# Reshaping a minibinder against ribosomal protein bS6

The starting design is an 81-residue minibinder that lays its beta strands across the sheet of its target, small ribosomal subunit protein bS6 from an unclassified Nitrospirota bacterium. Every structure and every effect on binding described here is computed, not measured.

Target sequence: MPQLYESLFILRPSLADEDIPKMLDKVKATVERAGGTVEHLSNWGKRKLAYEIKQEKKGIYVQLNYRGNGAVVAELERLFRLDDAALKYLTVKVEDNKLPPAATEHAKEPEHGGVQ

Starting binder sequence: GKIFQLPLNDNYAAVIKYDDKKKYLRLYIFNKDDDSEVSAYNFYLPNGLKSASFDKKTRILTFTDKKGKEYTFKVELDDDQ

A model of the two together, with the target as the first chain:
Amino acid sequence: MPQLYESLFILRPSLADEDIPKMLDKVKATVERAGGTVEHLSNWGKRKLAYEIKQEKKGIYVQLNYRGNGAVVAELERLFRLDDAALKYLTVKVEDNKLPPAATEHAKEPEHGGVQ
Amino acid sequence: GKIFQLPLNDNYAAVIKYDDKKKYLRLYIFNKDDDSEVSAYNFYLPNGLKSASFDKKTRILTFTDKKGKEYTFKVELDDDQ
């Protein structure tokens, strides 16, 4: 199977409602034209950002899952770099593995006992 | 589901995403100024995600589930040595 990728991208909050689906279609088309396959797209909606990005305090978070190779990723990230509507983008390889070794649980650690 | 950012330091931030159907938390750690520097981690949280916080001194990220159980993750940042 081709490598599964996940891209998370953040769009300007000022995008008109009509322009959001156009941008999402452009993103999907870019993946397909580069030889990849879109598996899933989720619009998480407008969210507050932890820091300002290009003077915006909010952004529209979109998740895209797709299969392909590094060339597909490169074309998609080129789209995000050139389109002013994209504030930020992140792409990672997705593994079908279980979670990494667990974070250490802090709760209920007993205090060290006294010595006799 | 939930999705939100957490500041980590001057150079790095996190995005935390929780999928209610798969019950997985995805943690993205990324460089604010370098779009190509990103790491991702997955955690299984069967009881949902209530909140997350980051301690800048210890670099420990804490996820709290909806039953109040806390999970910790030591963040490794390659920003200053």
């Amino acid at each position: 199977m081709p490598q599964l990728y996940e891209s998370l991208f953040i769009l300007r909050p000022s995008l008109a409602d009509e322009d959001i689906p156009k941008m999402l279609d452009k993103v999907k088309a870019t993946v397909e034209r580069a030889g990849g396959t879109v598996e899933h797209l989720s619009n998480w909606g407008k969210r507050k950002l932890a820091y300002e990005i290009k003077q915006e305090k909010k952004g529209i978070y979109v998740q895209l899952n797709y299969r392909g190779n590094g060339a597909v990723v490169a074309e998609l990230e080129r789209l995000f770099r050139l389109d002013d509507a994209a504030l930020k983008y992140l792409t990672v390889k997705v593994e079908d593995n279980k979670l990494p070794p667990a974070a250490t649980e802090h709760a209920k650690e007993p205090e060290h006992g006294g010595v006799q | 589901g939930k999705i939100f950012q957490l500041p980590l330091n001057d150079n790095y931030a996190a995005v935390i995403k929780y999928d209610d159907k798969k019950k997985y938390l995805r943690l993205y750690i990324f460089n604010k100024d370098d779009d190509s520097e990103v790491s991702a981690y997955n955690f299984y949280l069967p009881n949902g995600l209530k909140s997350a916080s980051f301690d800048k001194k210890t670099r420990i990220l804490t996820f709290t589930d909806k039953k109040g159980k806390e999970y910790t993750f030591k963040v490794e940042l390659d920003d200053d040595q």

Binder Ile3 and Val15 rest on target Leu8 and Tyr61, while binder Tyr28, Phe30, Val38 and Ala40 together cover target Leu90 and Val92. Polar contacts border these nonpolar patches. Binder Lys17 and Arg26 form salt bridges with target Glu6, and binder Asp35 forms one with target Lys88. Farther out, the binder's seventh strand meets the target's C-terminal tail. Every swap below names a binder residue.

Round 1. Asn42Val changes a fourth-strand residue that only grazes target Pro100. Carrying this swap, the binder is predicted to bind worse than the starting design, which remains the running best. The variant has no reliable modelled placement, and so faint an original contact does not explain the loss.

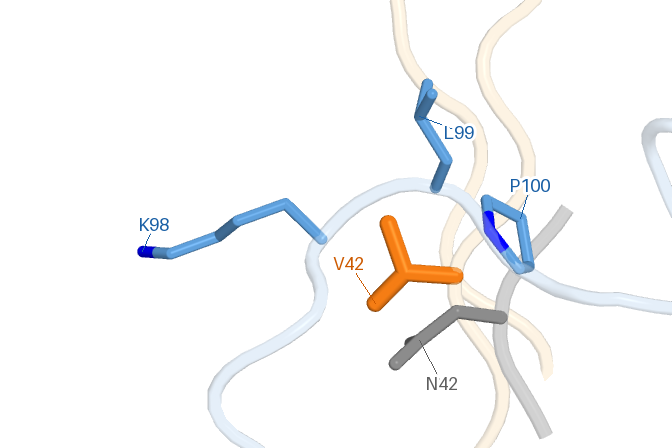
Asn42Val is shown near target Lys98, Leu99 and Pro100, with the old side chain gray, the new one orange and target residues blue. The close-ups each come from a single predicted structure, whose polar contacts are dashed; only those that persist from model to model count as bonds in the text.

Round 2. Gln5Glu and Lys32Val come together. First-strand Gln5 lies against target Leu49 and Ala50 and hydrogen-bonds to target Tyr61 and the Ala50 backbone; loop residue Lys32 touches target Tyr51 and bonds through its backbone to target Lys88. The modelled interaction roughly keeps the strength of the running best, and neither swap is kept. Glu5 still bonds to target Tyr61 and Val32 retains both contacts, which may be why little changes.

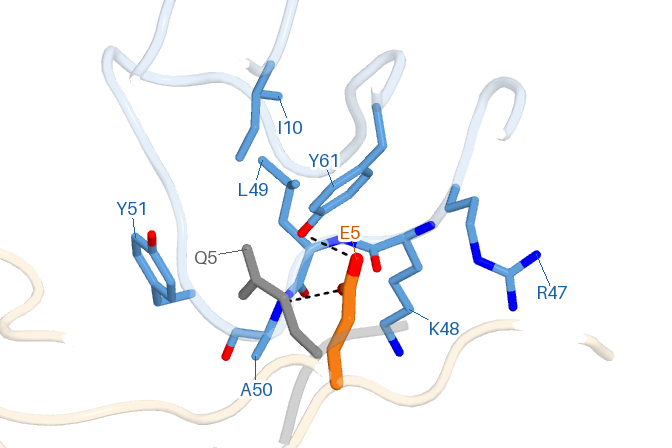
Gln5Glu is shown with target Leu49, Ala50, Tyr51 and Tyr61.

Round 3. Gln5Trp puts a large aromatic ring in place of the glutamine that bonds to target Ala50 and Tyr61. Modelled with the target, this variant is seemingly a weaker binder and is dropped. Its position is uncertain, but tryptophan may be too bulky and rigid for the site.

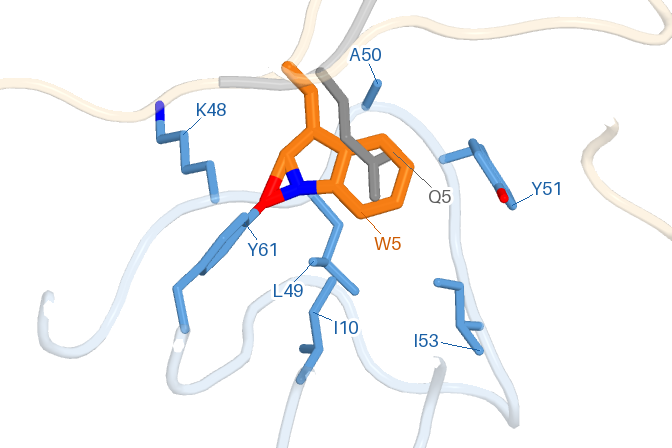
Gln5Trp appears among target Leu49, Ala50, Tyr51 and Tyr61.

Round 4. Ile3Leu, Phe30Leu and Phe63Tyr are combined. Ile3 nestles among target Leu8, Trp44, Arg47 and Tyr61, Phe30 meets target Tyr51, Lys88 and Leu90, and Phe63 has no lasting target contact. After these swaps, the binder is expected to lose affinity, so the running best stands. No dependable complex emerges. Leucine may fit one of the two packing sites poorly, though no swap can be singled out.

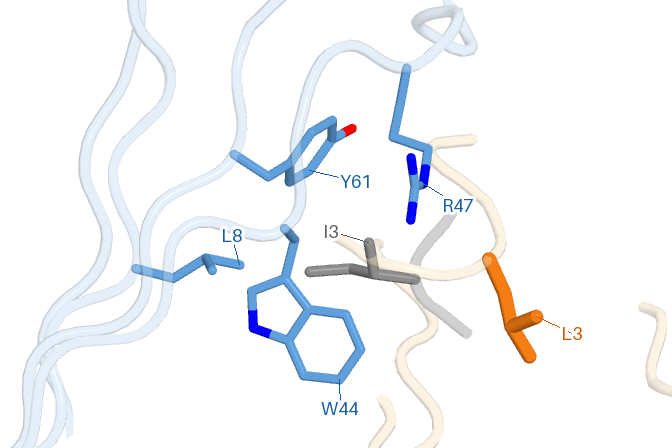
Ile3Leu, overlaid on the earlier design's pose, is shown with target Leu8, Trp44, Arg47 and Tyr61.

Round 5. Leu6Ala shortens a first-strand residue that just brushes target Ala50. Computed binding is essentially unaltered, and the swap is not adopted. Ala6 makes the same glancing contact while its neighbours adjust their packing, suggesting that the leucine side chain adds little to the interface.

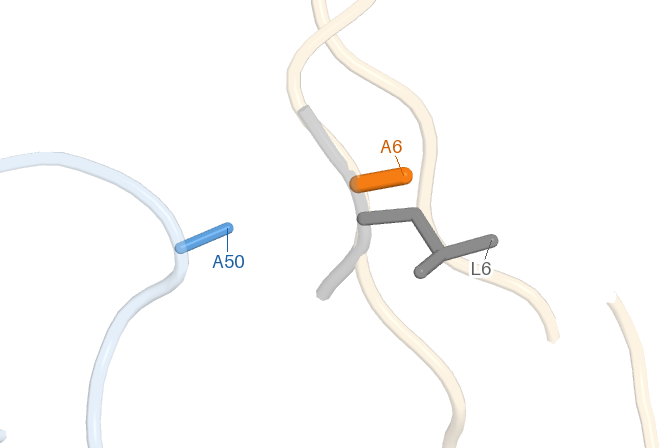
Leu6Ala is shown beside target Ala50.

Round 6. Arg26Trp replaces the third-strand arginine paired with target Glu6. The swap has a neutral influence on predicted binding, and Arg26 stays. Trp26 leans on target Val94, binder Tyr24 reaches target Pro100, and binder Tyr44 gains backbone hydrogen bonds to target Pro101 and Ala103. These additions may offset the lost salt bridge.

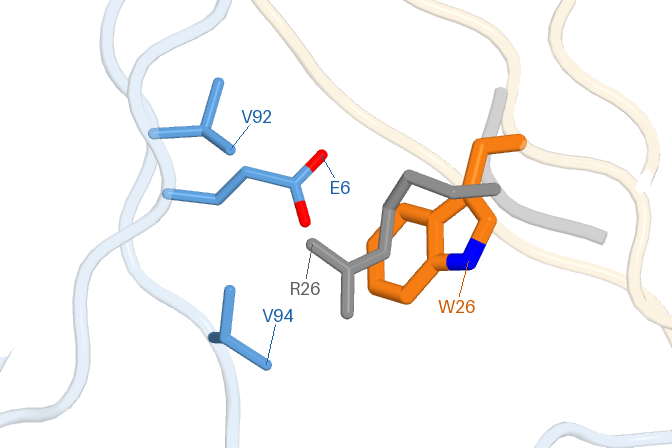
Arg26Trp appears with target Glu6, Val92 and Val94.

Round 7. Pro7Val accompanies Lys17Ile. First-strand Pro7 scarcely reaches target Ala50, while second-strand Lys17 pairs with target Glu6, rests on target Trp44 and Gln63, and hydrogen-bonds to the latter. Carrying both swaps, the binder is predicted to bind far better and becomes the running best. Val7 sits against target Ala50 and Tyr51, and Ile17 keeps the lysine's packing without its polar bonds. Valine suits a strand better than proline and adds nonpolar contact, a plausible source of the gain, although the two effects are not separated.

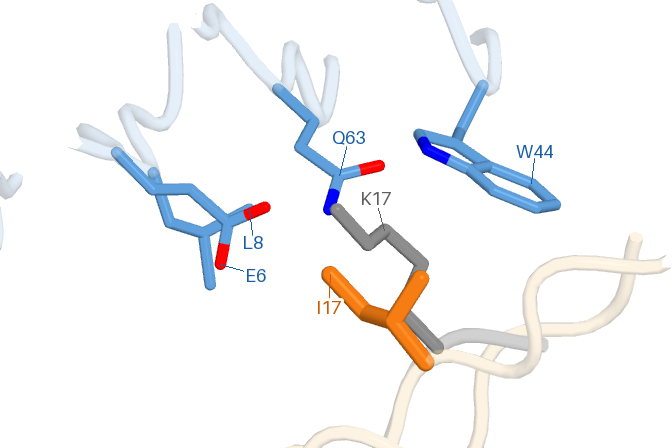
Lys17Ile is shown with target Glu6, Leu8, Trp44 and Gln63.

Round 8. Glu70Lys reverses the charge of a seventh-strand residue whose backbone bonds to that of target His106. The modelled interaction is about as strong as that of the running best, which is retained. Lys70 finds no steady partner, and binder Lys69 loses its salt bridge to target Glu105, so these particular tail contacts probably contribute little.

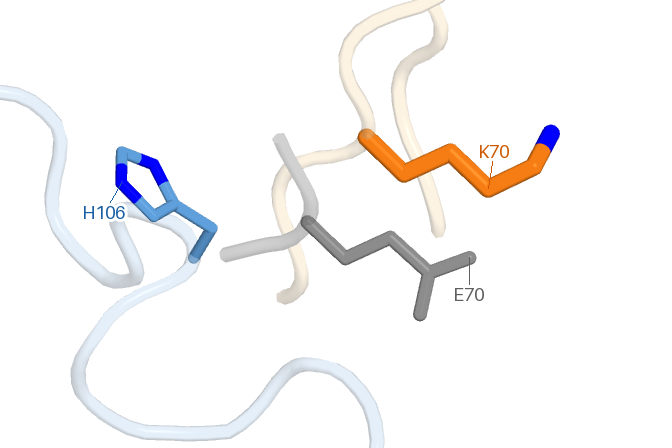
Glu70Lys is shown near target His106.

Round 9. Gln5Val replaces a glutamine now hydrogen-bonded to target Tyr61 and the backbone of target Lys48 and Ala50. The modelled variant appears to be a weaker binder and is set aside. Val5 touches target Ala50 and Tyr61, but binder Val7 loses target Tyr51. A short, branched side chain may bury too little surface to repay the missing hydrogen bonds.

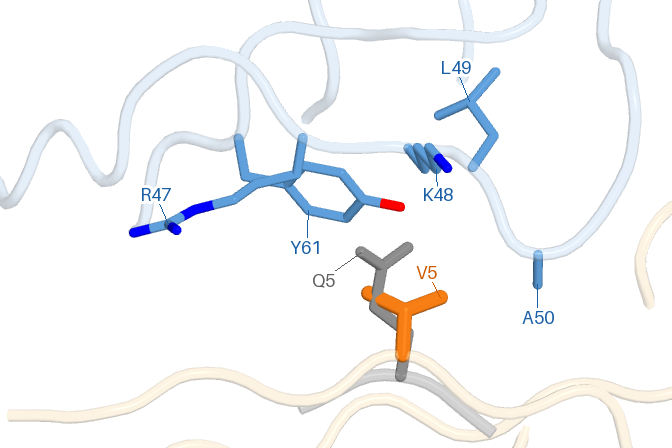
Gln5Val appears with target Lys48, Leu49, Ala50 and Tyr61.

Round 10. Gly1Gln, Val38Thr and Phe43Asp arrive together. Gly1 skims target Trp44; on the fourth strand, Val38 covers target Leu90 and Val92 and Phe43 rests on target Ala103. After these swaps, the binder shows a predicted loss in affinity, and none is kept. Gln1 and Thr38 retain their partners, but Asp43 meets target Val115, the binder shifts, and its Tyr71 and Thr72 lose tail contacts. Trading a ring for a charge may unsettle the tail, though polar threonine could also suit its nonpolar patch poorly.

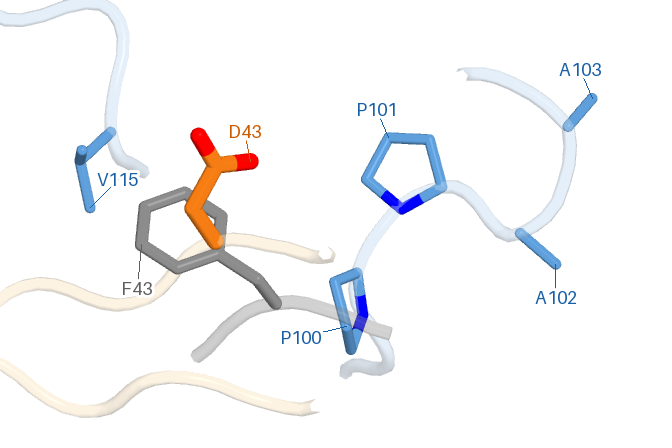
Phe43Asp is shown with target Pro100, Pro101, Ala103 and Val115.

Round 11. Ala40Lys lengthens a fourth-strand residue lying on target Val92. Computed binding is weaker, so Ala40 stays. Lys40 touches the same valine, and the contacts offer no explanation, though placing a charge against a nonpolar surface may carry a cost.

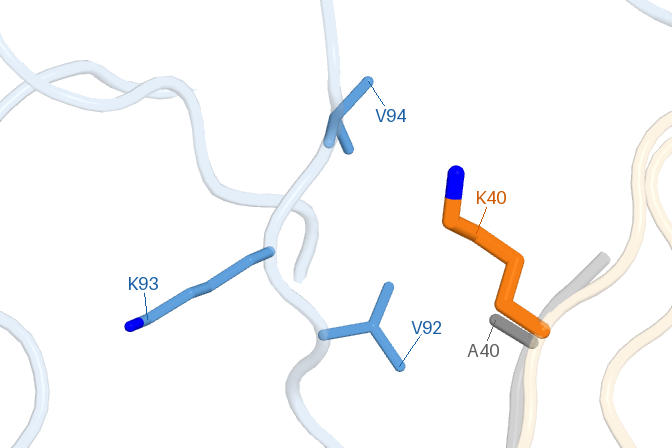
Ala40Lys appears beside target Val92, Lys93 and Val94.

Round 12. Gln5Met and Tyr44Leu come with the reversal Ile17Lys. Gln5 bonds to target Lys48, Ala50 and Tyr61, Ile17 lies on target Trp44 and Gln63, and fourth-strand Tyr44 grazes target Pro100 and Pro101. Together the swaps strongly favor predicted binding, and all enter the running best. Met5 contacts target Ala50 and Tyr51, Lys17 recovers its polar bonds, and Leu44 meets target Pro100 while forming a backbone hydrogen bond with target Pro101. Flexible, nonpolar methionine may fit where valine and tryptophan do not, but its share of the gain is unknown.

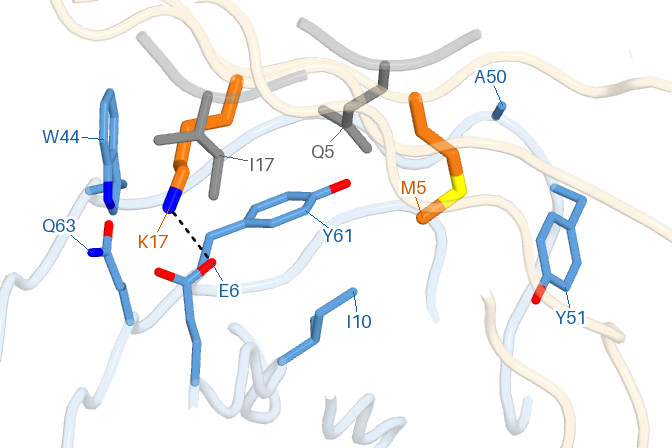
Gln5Met and Ile17Lys are shown with target Glu6, Trp44, Ala50, Tyr51 and Gln63.

Round 13. Ala13Gly, Tyr28Lys and Leu44Tyr alter three strands. Ala13 touches target Tyr51, Tyr28 bonds to target Glu6 and spans target Leu8, Leu90 and Val92, and Leu44 holds target Pro100 and Pro101. With these swaps, the binder is predicted to bind far worse, leaving the running best unchanged. The variant cannot be placed with confidence. Replacing a central aromatic ring with a charge is a likely cause, though the other swaps may contribute.

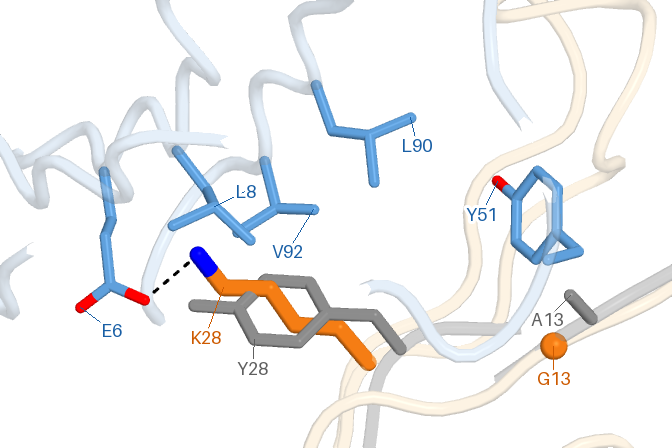
Tyr28Lys and Ala13Gly appear with target Glu6, Leu8, Tyr51, Leu90 and Val92.

Round 14. Met5Glu, Phe30Leu and Phe43Glu are combined. Met5 rests on target Ala50 and Tyr51, Phe30 on target Tyr51, Lys88 and Leu90, and Phe43 on target Ala103. The modelled interaction loses much of its strength, and the swaps are discarded. No trustworthy arrangement is found, but poorer packing around target Tyr51 is a reasonable guess. Phe30Leu also features in the loss in round 4, again in company.

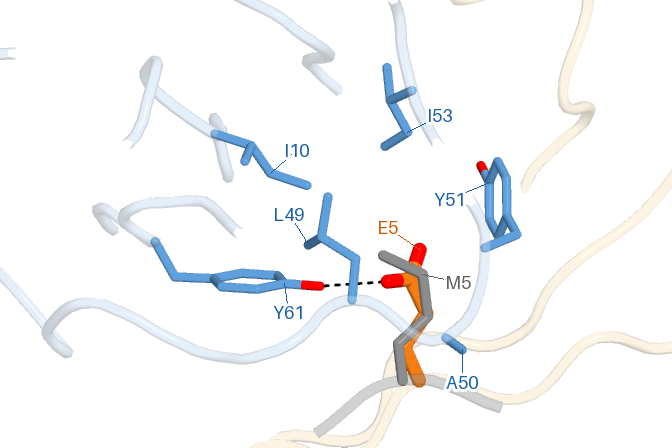
Met5Glu is shown among target Leu49, Ala50, Tyr51 and Tyr61.

Round 15. Gly1Glu, Phe4Tyr and Met5Gln change the binder's N-terminal end. Gly1 brushes target Trp44, Phe4 has no regular target partner, and Met5 lies against target Ala50 and Tyr51. In the modelled complex this variant seems a far weaker binder, and it is not kept. Gln5 regains its hydrogen bonds, yet the binder shifts, separating its Ile3 from target Leu8 and breaking hydrogen bonds to target Tyr89 and Pro101. This fits a preference for methionine at position 5 without isolating it.

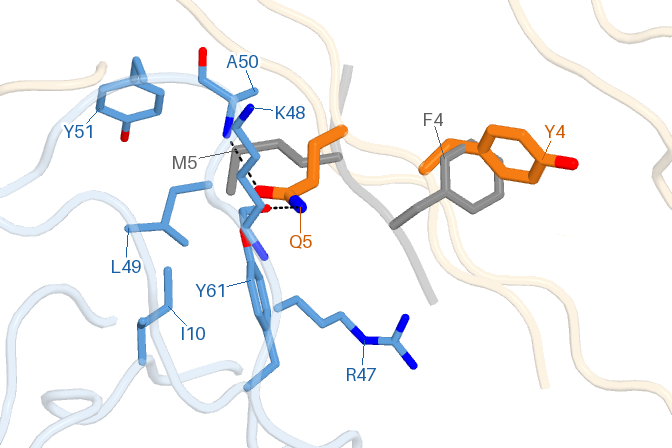
Met5Gln and Phe4Tyr are shown with target Lys48, Leu49, Ala50, Tyr51 and Tyr61.

Round 16. Lys32Tyr and Asp34Leu alter one binder loop, where Lys32 touches target Tyr51 and bonds through its backbone to target Lys88, which Asp34 only skims. After both swaps, the binder is expected to show a large loss in affinity, and the running best stands. Where the variant sits is unclear. Since valine seems tolerated at position 32 in round 2, tyrosine's bulk or the loss of a turn-friendly aspartate is a likelier cause than the missing positive charge.

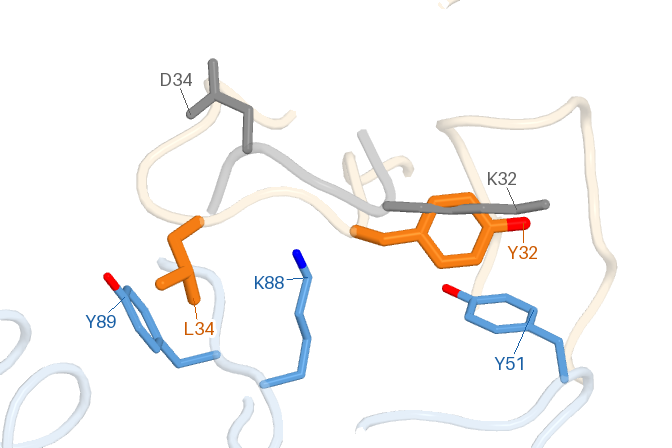
Lys32Tyr and Asp34Leu appear near target Tyr51, Lys88 and Tyr89.

Round 17. Lys17Ala trims the lysine that pairs with target Glu6, rests on target Trp44 and bonds to target Gln63. Computed binding is tighter, and the swap joins the running best. Ala17 keeps only the Trp44 contact, while binder Tyr28 gains a hydrogen bond to target Gln63 and binder Met5 reaches target Tyr61. Lysine's bonds may not repay the cost of stripping water from its charge. If so, the gain in round 12 probably comes from the swaps that accompany its return.

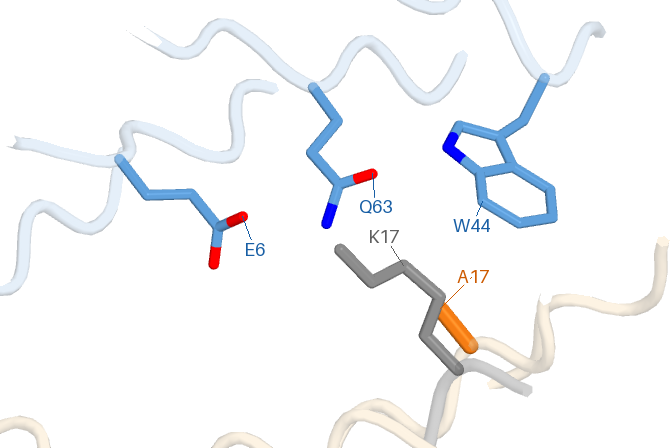
Lys17Ala is shown with target Glu6, Trp44 and Gln63.

The overall best is the round 17 design, which differs from the start by Gln5Met, Pro7Val, Lys17Ala and Tyr44Leu. It is predicted to bind far better than the starting design, and its interface is modelled with confidence.

Final binder sequence: GKIFMLVLNDNYAAVIAYDDKKKYLRLYIFNKDDDSEVSAYNFLLPNGLKSASFDKKTRILTFTDKKGKEYTFKVELDDDQ

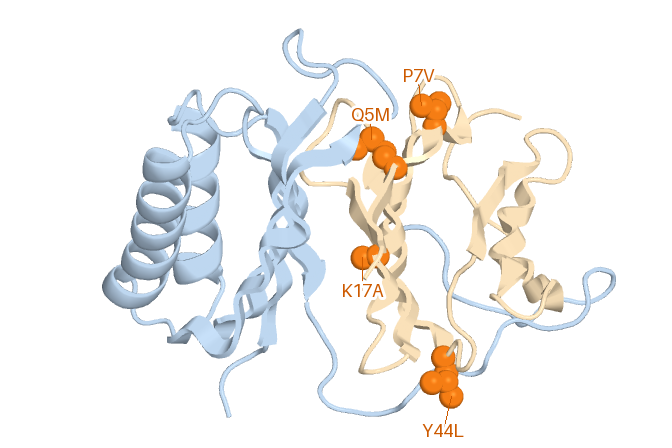
The whole final complex shows the target in pale blue and the binder in pale orange, with the side chains of Gln5Met, Pro7Val, Lys17Ala and Tyr44Leu as orange spheres.

The predictions favor a binder that covers this target's sheet with nonpolar side chains of matching shape. Binder Ile3 and Val15 serve the patch formed by target Leu8, Trp44 and Tyr61. The aromatic Tyr28 and Phe30, with the smaller Val38 and Ala40, cover target Leu90 and Val92. Around target Ala50 and Tyr51, the favored designs carry a flexible methionine at binder position 5 and valine at 7, alongside Ala13. Most of these preferences rest on contacts and combined swaps, as does that for leucine at position 44, whose tail contacts are no longer steady in the final model.

The predictions are more selective about polar contacts. The best design keeps binder Arg26 and Tyr28 on target Glu6, and the binder loop carrying Asp35 on target Lys88 and Tyr89. Yet Arg26 is replaceable by tryptophan, and small alanine is favored over a salt-bridging lysine at position 17.

Single swaps argue against tryptophan or valine at binder position 5, lysine at 40 and valine at 42. With less certainty about the individual causes, the predictions also disfavor removing the rings at 28 and 30, placing an acid at 43, and loading the loop at 32 and 34 with bulky hydrophobic side chains.